# Side-chain replacements in a minibinder against a DUF4393 protein

The surface covered by this binder was largely helical, with leucine, valine, alanine and a tryptophan bordered by charged side chains and short loops. It belonged to a DUF4393 domain-containing protein from Pseudonocardiaceae, and the 67-residue minibinder lay across it as two helices.

Target sequence: MKRDKSGKAVSGAGQDAALGALATLASVALGANPVGATLVGGSAPVLKYLQQVWTRAGERRGDRAARSLEHAADLLDVGLDILVERAAGHDAHLELLAQVLEAAARTSMEDKIQALGQILADGLRSDSHLDEARLLASMVNDLEAPHVVVLKLIAEQPEPPKAMWSNPGGHRGWERTHLALALSDYDGFLDGVLAALVRHGALRTLGDGTWDGVANTDAHGITRLGTRCLQLLGHEPTESPNAPDGSAESEN

Starting binder: SEKFEKFLKIAEKLFDVLEKKIKELEEERETADGDDLEEVEEKLERFKDHYEYFVKFVIRELKKAVS

Folding the sequences together gives this model.
Amino acid sequence: MKRDKSGKAVSGAGQDAALGALATLASVALGANPVGATLVGGSAPVLKYLQQVWTRAGERRGDRAARSLEHAADLLDVGLDILVERAAGHDAHLELLAQVLEAAARTSMEDKIQALGQILADGLRSDSHLDEARLLASMVNDLEAPHVVVLKLIAEQPEPPKAMWSNPGGHRGWERTHLALALSDYDGFLDGVLAALVRHGALRTLGDGTWDGVANTDAHGITRLGTRCLQLLGHEPTESPNAPDGSAESEN
Amino acid sequence: SEKFEKFLKIAEKLFDVLEKKIKELEEERETADGDDLEEVEEKLERFKDHYEYFVKFVIRELKKAVS
Repeated sequence: MKRDKSGKAVSGAGQDAALGALATLASVALGANPVGATLVGGSAPVLKYLQQVWTRAGERRGDRAARSLEHAADLLDVGLDILVERAAGHDAHLELLAQVLEAAARTSMEDKIQALGQILADGLRSDSHLDEARLLASMVNDLEAPHVVVLKLIAEQPEPPKAMWSNPGGHRGWERTHLALALSDYDGFLDGVLAALVRHGALRTLGDGTWDGVANTDAHGITRLGTRCLQLLGHEPTESPNAPDGSAESEN
Repeated sequence: SEKFEKFLKIAEKLFDVLEKKIKELEEERETADGDDLEEVEEKLERFKDHYEYFVKFVIRELKKAVS
């Protein structure tokens, strides 16, 4: 490990401490008076100084956020400068931007990075899509592979297979017991997966009251928001225009 | 490296735009009165909160990058 800082490489622990001190100083200068940061004349000099210190370090998380923004700019057919100006012009756009940046920085999934770029583009394109974009950003941020598997299964086949039916007349949608049979490895965490999908509005429960004494069971159906989430993640529904119904997959 | 420089350039642009917006709102505040003053002050507070958030976000990502 190197022991000097001047003109010499520093150890990982020494570099972390130096970067931590600089980040703390920058945060104090900016946080104390972000508009009138008179010591450095705004944030730009602080960012350039930090850039000089950290140029060899972490590219991976920052790169993910930049790629989502680049994708959004491409989808809107504008330069990145214009994208940023549009996002910064309205506080609701800034909230969406914050959601997208936070989610992109946390994921290694390329599908999520692309979805978040599309979500940002949709929300910035029209205020009529802004509320949906914010819901989708939150959903994409929280959902993991098991959630996507369950959501995709229900999207591809809205009703459980007949072999699983407990009611001769059928079921409105997938019940937990049907999902546990179809996804036997999920039994230990399936309740949490379903709760998250319902909480985000990707699934709705169909376990309403029954008037004829049919068992009151919680069936699950996919929502329009859940379908949109799958589309954004690159999981197109098997149904295309004129596709057959049922469990059959779409043709080649 | 090049990818990290791109992230910081995006952050720099965002901060520049936000700082300009905040300065514009502060100038509006100097001449506003009544309901207009209240509206400008609310906007100013929200933009300052966003500005602080994004500064902290960038610093947090830089810290993660070196750990």

Every structure and outcome described here was predicted by computation, and none was measured in an experiment. Each mutant was built from the running best, which at first was the starting binder.

## Met10, Asp26 and Leu54

The first mutant had methionine in place of Ile10, aspartate in place of Glu26 and leucine in place of Phe54. Ile10 had touched target Ala66, Leu69 and Leu80, and Phe54 target Leu94, Leu97, Ala98 and Leu101; Glu26 had no steady partner. Relative to the running best, predicted affinity was about unchanged, and the starting binder was retained.

The binder shifted, leaving Met10 against target Leu69 and Leu54 against target Ala98, Leu101 and Glu102. Binder Lys21 took over from Arg46 in pairing with target Asp91, so gains may have offset losses.

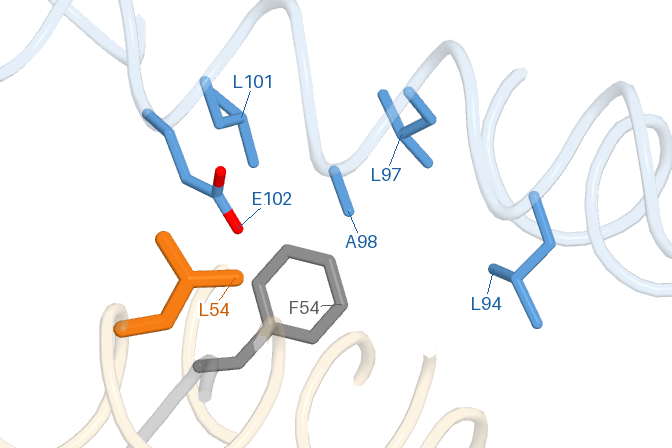
Leucine (orange) in place of Phe54 (gray), with target Leu94, Leu97, Ala98, Leu101 and Glu102 in blue. Only one of the repeated predictions is pictured each time, with dashes for its possible hydrogen bonds; the text counts only contacts that most of the models share.

## Asp12 and Phe48

Aspartate was put in place of Glu12, which had formed a salt bridge with target Lys48, and phenylalanine in place of the binder's own Lys48, which had touched target Val35. This mutant was predicted to engage the target less strongly than the running best did. It could not be placed reliably; the shorter acid may have fallen short of its partner, or the ring may have fitted poorly.

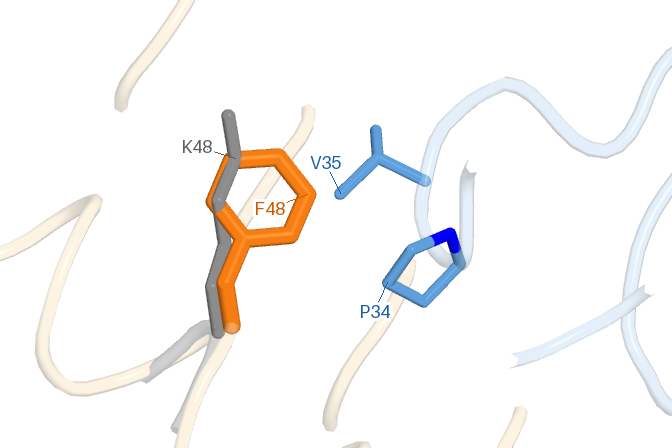
Phenylalanine in place of binder Lys48, overlaid on the earlier pose beside target Pro34 and Val35.

## Tyr47, Ala50 and Ala61

This mutant carried tyrosine in place of Phe47 and alanine in place of both His50 and Glu61. Phe47 had touched target Leu94, His50 had touched target Leu94 and Glu95, and Glu61 had grazed target Ala105. Predicted engagement intensified, and the mutant became the running best.

In a shifted pose, Tyr47 lay against target Asp91 and Leu94 and hydrogen-bonded to the target backbone from Ala88 through Asp91. Ala50 still met target Leu94, and Ala61 grazed target Glu59. A hydroxyl suits the exposed backbone where a helix turns into a loop, so it plausibly helped, although its contribution was not isolated.

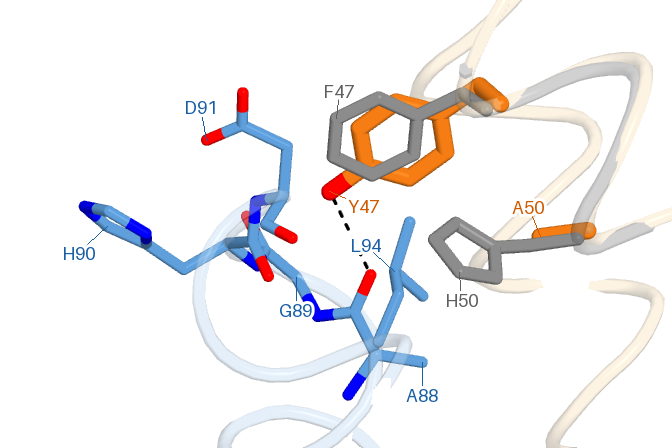
Tyrosine in place of Phe47 and alanine in place of His50 near target Ala88 to Asp91 and Leu94, with the old binder overlaid on the new pose.

## Val10

Valine was put in place of Ile10, which had rested against target Ala66, Leu69 and Leu80. Built from the running best, this mutant was predicted to be much the weaker binder. No dependable pose emerged. Valine is only one carbon smaller, which suggests that this hydrophobic patch needed the reach of isoleucine or methionine.

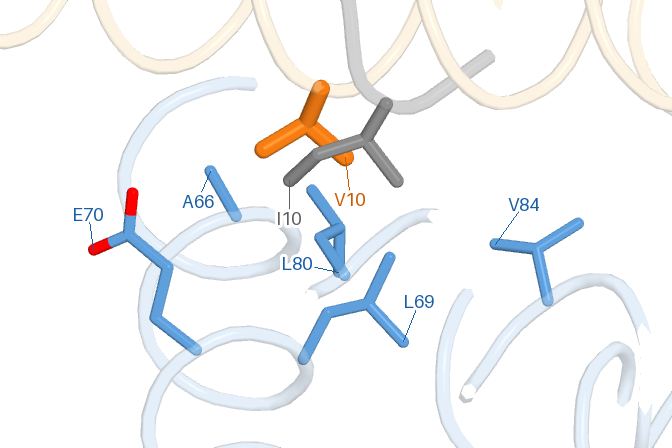
Valine in place of Ile10, with target Ala66, Leu69, Glu70, Leu80 and Val84.

## Pro34, Phe47 and Glu61

Next came proline in place of Gly34, phenylalanine in place of Tyr47 and glutamate in place of Ala61. Gly34, in the binder's loop, had no steady partner, Tyr47 had bonded to the target backbone, and Ala61 had brushed target Glu59. Relative to the running best, predicted affinity was greatly lowered, and the pose was uncertain.

Phe47 and Glu61 had both been accommodated in the starting binder. Proline may therefore have strained the loop, or the missing hydroxyl may have mattered more without binder His50.

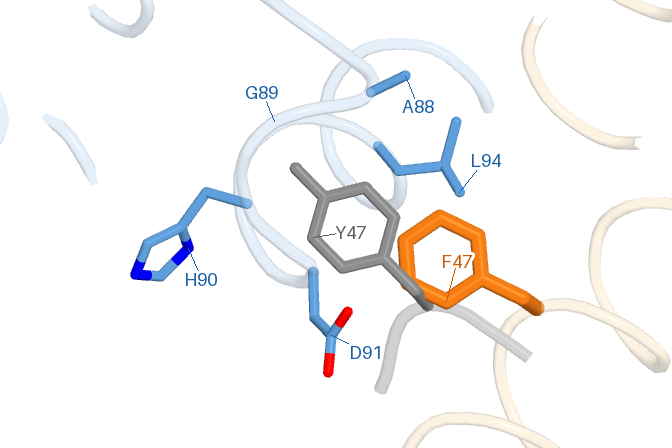
Phenylalanine in place of Tyr47, with target Ala88 to Asp91 and Leu94.

## Leu4, Leu51 and Tyr62

Leucine was put in place of both Phe4 and Tyr51, and tyrosine in place of Leu62. Phe4 had touched target Trp54, Thr55 and Glu59, and Leu62 the same tryptophan; Tyr51 had no consistent contact. The mutant was predicted to engage the target far less strongly than the running best did. It had no reliable placement, perhaps because two partners of target Trp54 changed shape at once.

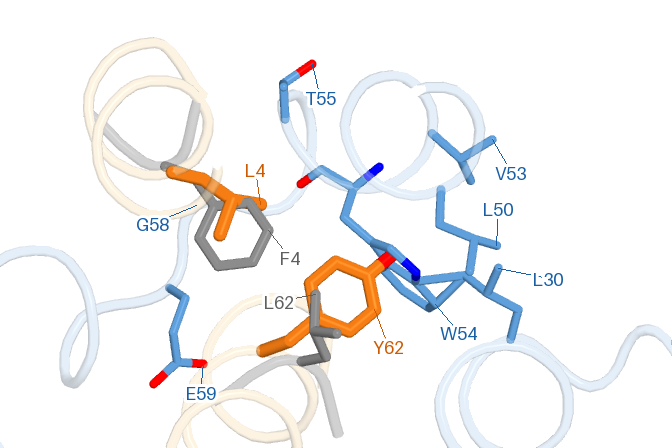
Leucine in place of Phe4 and tyrosine in place of Leu62, overlaid on the earlier pose near target Leu50, Trp54, Thr55 and Glu59.

## Asn6 and Asn47

Asparagine was put in place of both Lys6, which had paired with target Glu70, and Tyr47, which had bonded to the target backbone around Gly89. Predicted engagement faded sharply against the running best, and no trustworthy pose was found. Being short and neutral, asparagine probably reproduced neither the salt bridge nor the tyrosine's reach.

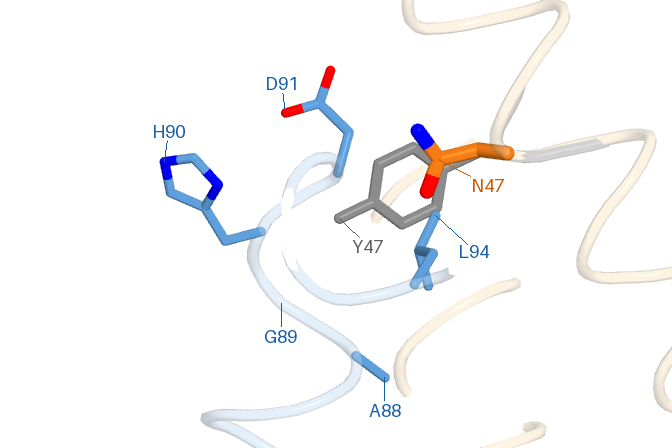
Asparagine in place of Tyr47, overlaid on the earlier pose beside target Ala88 to Asp91 and Leu94.

## Leu9, Asn43 and Tyr64

This mutant had leucine in place of Lys9, asparagine in place of Lys43 and tyrosine in place of Lys64. Lys9 had no steady partner, Lys43 had grazed target Asp91, and Lys64 had leaned on target Arg61. It was predicted to be a far weaker binder than the running best. Its placement was uncertain, and those modest contacts did not explain so large a loss.

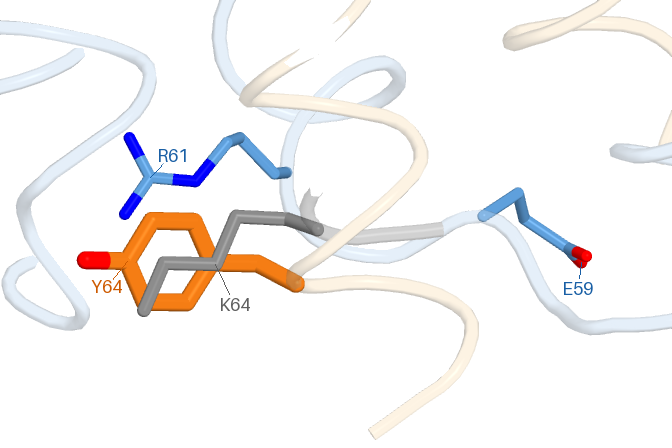
Tyrosine in place of Lys64, with target Glu59 and Arg61.

## Leu4

Leucine in place of Phe4, the ring against target Trp54, Thr55 and Glu59, was then tried alone. Relative to the running best, predicted affinity was greatly lowered. The complex could not be modelled with confidence. Since leucine is also hydrophobic, the site probably needed the size or flat face of an aromatic ring.

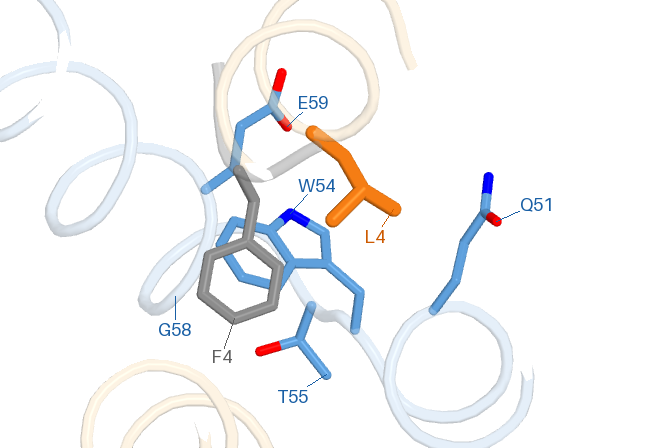
Leucine in place of Phe4, with target Gln51, Trp54, Thr55 and Glu59.

## Gly4 and Trp51

Glycine was put in place of Phe4, a partner of target Trp54, and tryptophan in place of Tyr51, which had no regular contact. In the prediction, this mutant engaged the target far less strongly than the running best did, with no well-defined pose. Losing the Phe4 ring could have sufficed, and glycine also tends to destabilize helices, so the effect of Trp51 remained unknown.

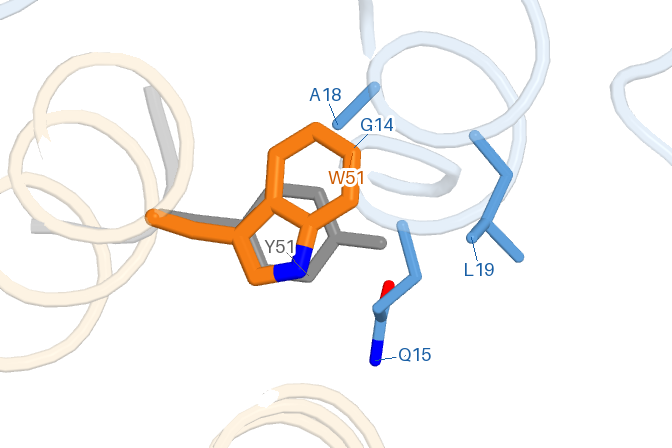
Tryptophan in place of Tyr51, overlaid on the earlier pose near target Gly14, Gln15, Ala18 and Leu19.

## Gln21 and Val62

Glutamine was put in place of Lys21, which had brushed target Gly89, and valine in place of Leu62, which had touched target Trp54. Predicted engagement intensified greatly, and this mutant became the running best.

Gln21 settled against target Gly89 and Val62 against target Leu50. As the binder shifted, its Phe7, Leu18 and Val66 gained contacts with target Asp63, Ala88 and Ala57, respectively, while its Lys3 left target Asp63 and Phe7 left target Gly62. The smaller side chains may have let the helices seat better, but neither replacement was tested alone.

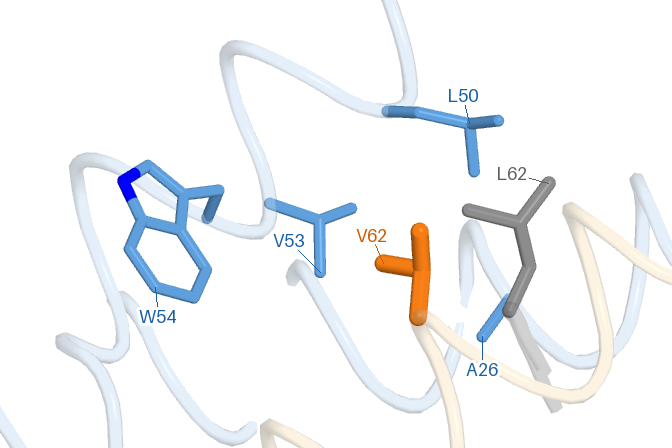
Valine in place of Leu62, with target Ala26, Leu50, Val53 and Trp54.

## Arg15 and Lys60

This mutant carried arginine in place of Phe15, which had covered target Ser43 and Leu47, and lysine in place of Arg60, which had paired with target Glu102. Built from the running best, it was computed to be much the weaker binder and lacked a reliable pose. Lysine preserved the charge at position 60, so putting charged arginine against a target leucine seemed the likelier cause.

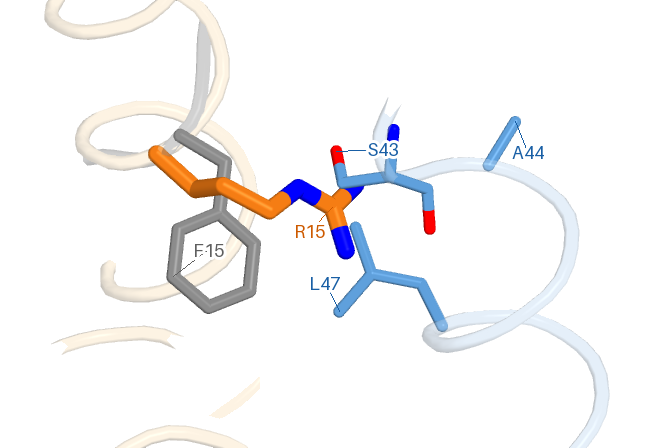
Arginine in place of Phe15, overlaid on the earlier pose beside target Ser43, Ala44 and Leu47.

## Ala13

Alanine was put in place of Lys13, which had lain along target Asp81, Val84 and Glu85 and formed a salt bridge with the last. Relative to the running best, predicted affinity was steeply lowered. No convincing placement emerged. Lysine offers both a hydrocarbon stem for packing and a charged tip, and alanine probably substituted for neither.

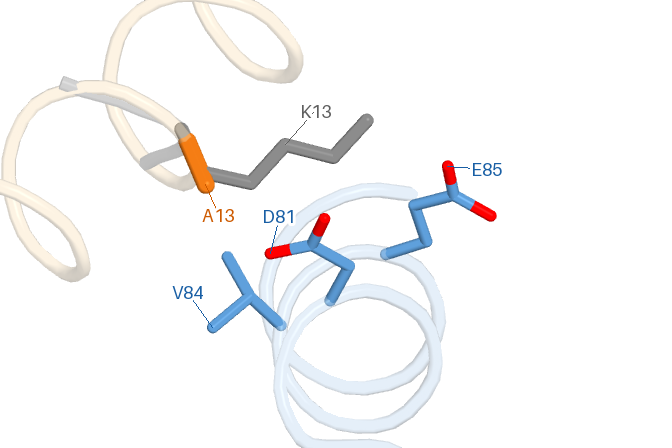
Alanine in place of Lys13, overlaid on the earlier pose beside target Asp81, Val84 and Glu85.

## Lys47

Lysine was put in place of Tyr47, which had touched target Asp91 and Leu94 and bonded to the backbone of target Ala88, His90 and Asp91. The mutant was predicted to engage the target far less strongly than the running best did.

Lys47 kept the bond to target Ala88 and formed a salt bridge with target Asp91, but lost the other backbone bonds and the ring's packing, while contacts elsewhere rearranged. A charge pair was apparently poor compensation for tyrosine's fit.

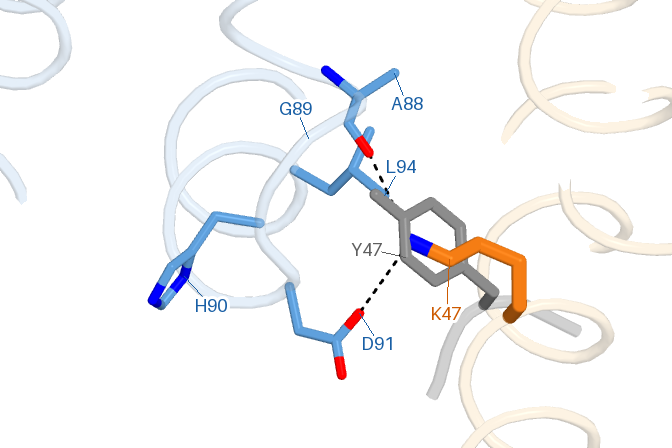
Lysine in place of Tyr47, with target Ala88 to Asp91 and Leu94.

## Glu61

Glutamate, the starting residue, was put in place of Ala61, which had lightly touched target Asp63. Predicted engagement intensified, and the mutant became the running best.

Glu61 sat close to the like charge of target Asp63, which would ordinarily be unfavorable, so its own contacts did not explain the gain. Binder Phe57 newly touched target Ala65, hinting at an indirect effect.

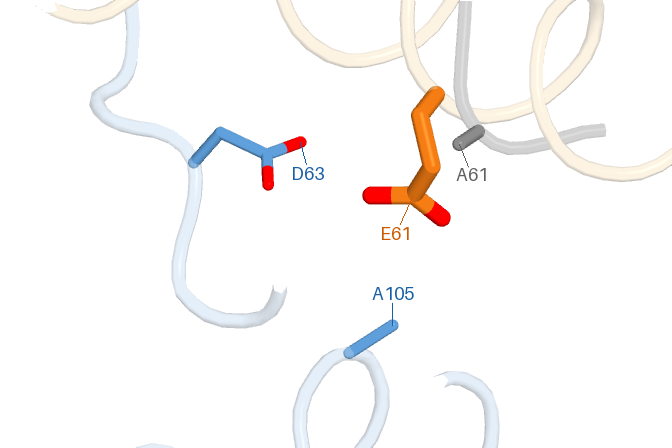
Glutamate in place of Ala61, with target Asp63 and Ala105.

## Asp14, Tyr19 and Gly46

This mutant had aspartate in place of Leu14, tyrosine in place of Glu19 and glycine in place of Arg46. Leu14 had touched target Val84, Glu19 had hydrogen-bonded to target Ser43, and Arg46 had paired with target Asp91. It was predicted to be a far weaker binder than the running best, and its pose was unresolved. A buried charge, lost polar bonds or a loosened helix could each have contributed.

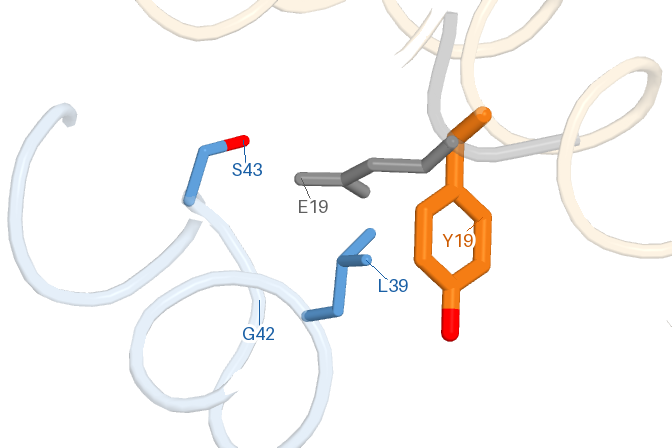
Tyrosine in place of Glu19, overlaid on the earlier pose beside target Leu39, Gly42 and Ser43.

## Asn7 and Arg64

Asparagine was put in place of Phe7, which had rested on target Asp63 and Ala66, and arginine in place of Lys64, which had bonded to the backbone of target Ala105 near target Arg64. Relative to the running best, predicted affinity was greatly lowered.

Asn7 stayed against target Asp63 and bonded to the backbone of target Gly62, but lost target Ala66. Binder Ala65 also lost its backbone bond to target Arg60. The new arginine kept the lysine's contacts, making the missing ring the likelier cause.

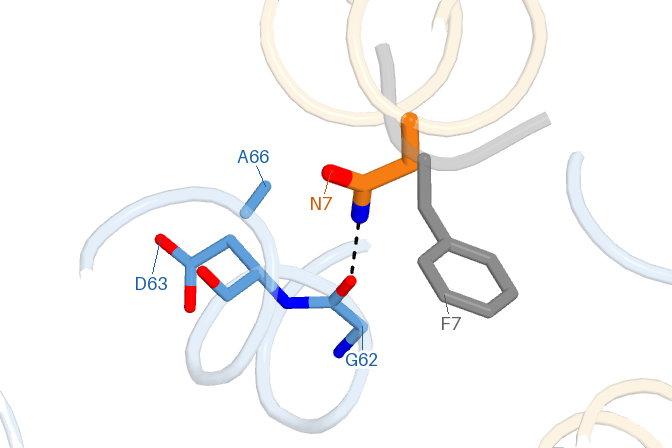
Asparagine in place of Phe7, with target Gly62, Asp63 and Ala66.

## The final design and the target's preferences

The best design overall had glutamine in place of Lys21, tyrosine in place of Phe47, alanine in place of His50 and valine in place of Leu62, with Glu61 restored. Its interface was modelled confidently, and it was predicted to bind far better than the starting binder.

Final binder: SEKFEKFLKIAEKLFDVLEKQIKELEEERETADGDDLEEVEEKLERYKDAYEYFVKFVIREVKKAVS

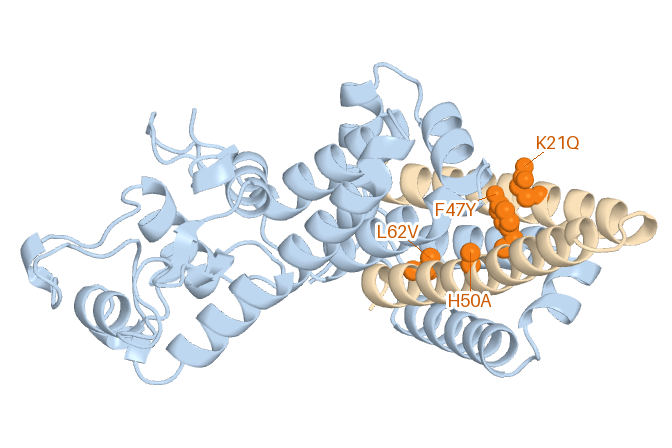
The final complex, with the target pale blue, the binder pale orange and the side chains that differ from the start as orange spheres.

On the binder's first helix, the predictions favored phenylalanine at position 4 against target Trp54, isoleucine's reach at 10 toward target Ala66 and Leu80, and lysine at 13 beside target Glu85. On the second, they favored tyrosine at 47 against the target backbone around Ala88 to Asp91, and glutamate over alanine at 61.

Combined replacements gave less direct support to glutamine at 21, alanine at 50 and valine at 62, and to keeping binder Phe7, Leu14, Phe15 and Glu19. The predictions disfavored smaller side chains at 4, 10 and 13, trading the ring at 47 for a charge, and probably placing charges against the target's hydrophobic patches.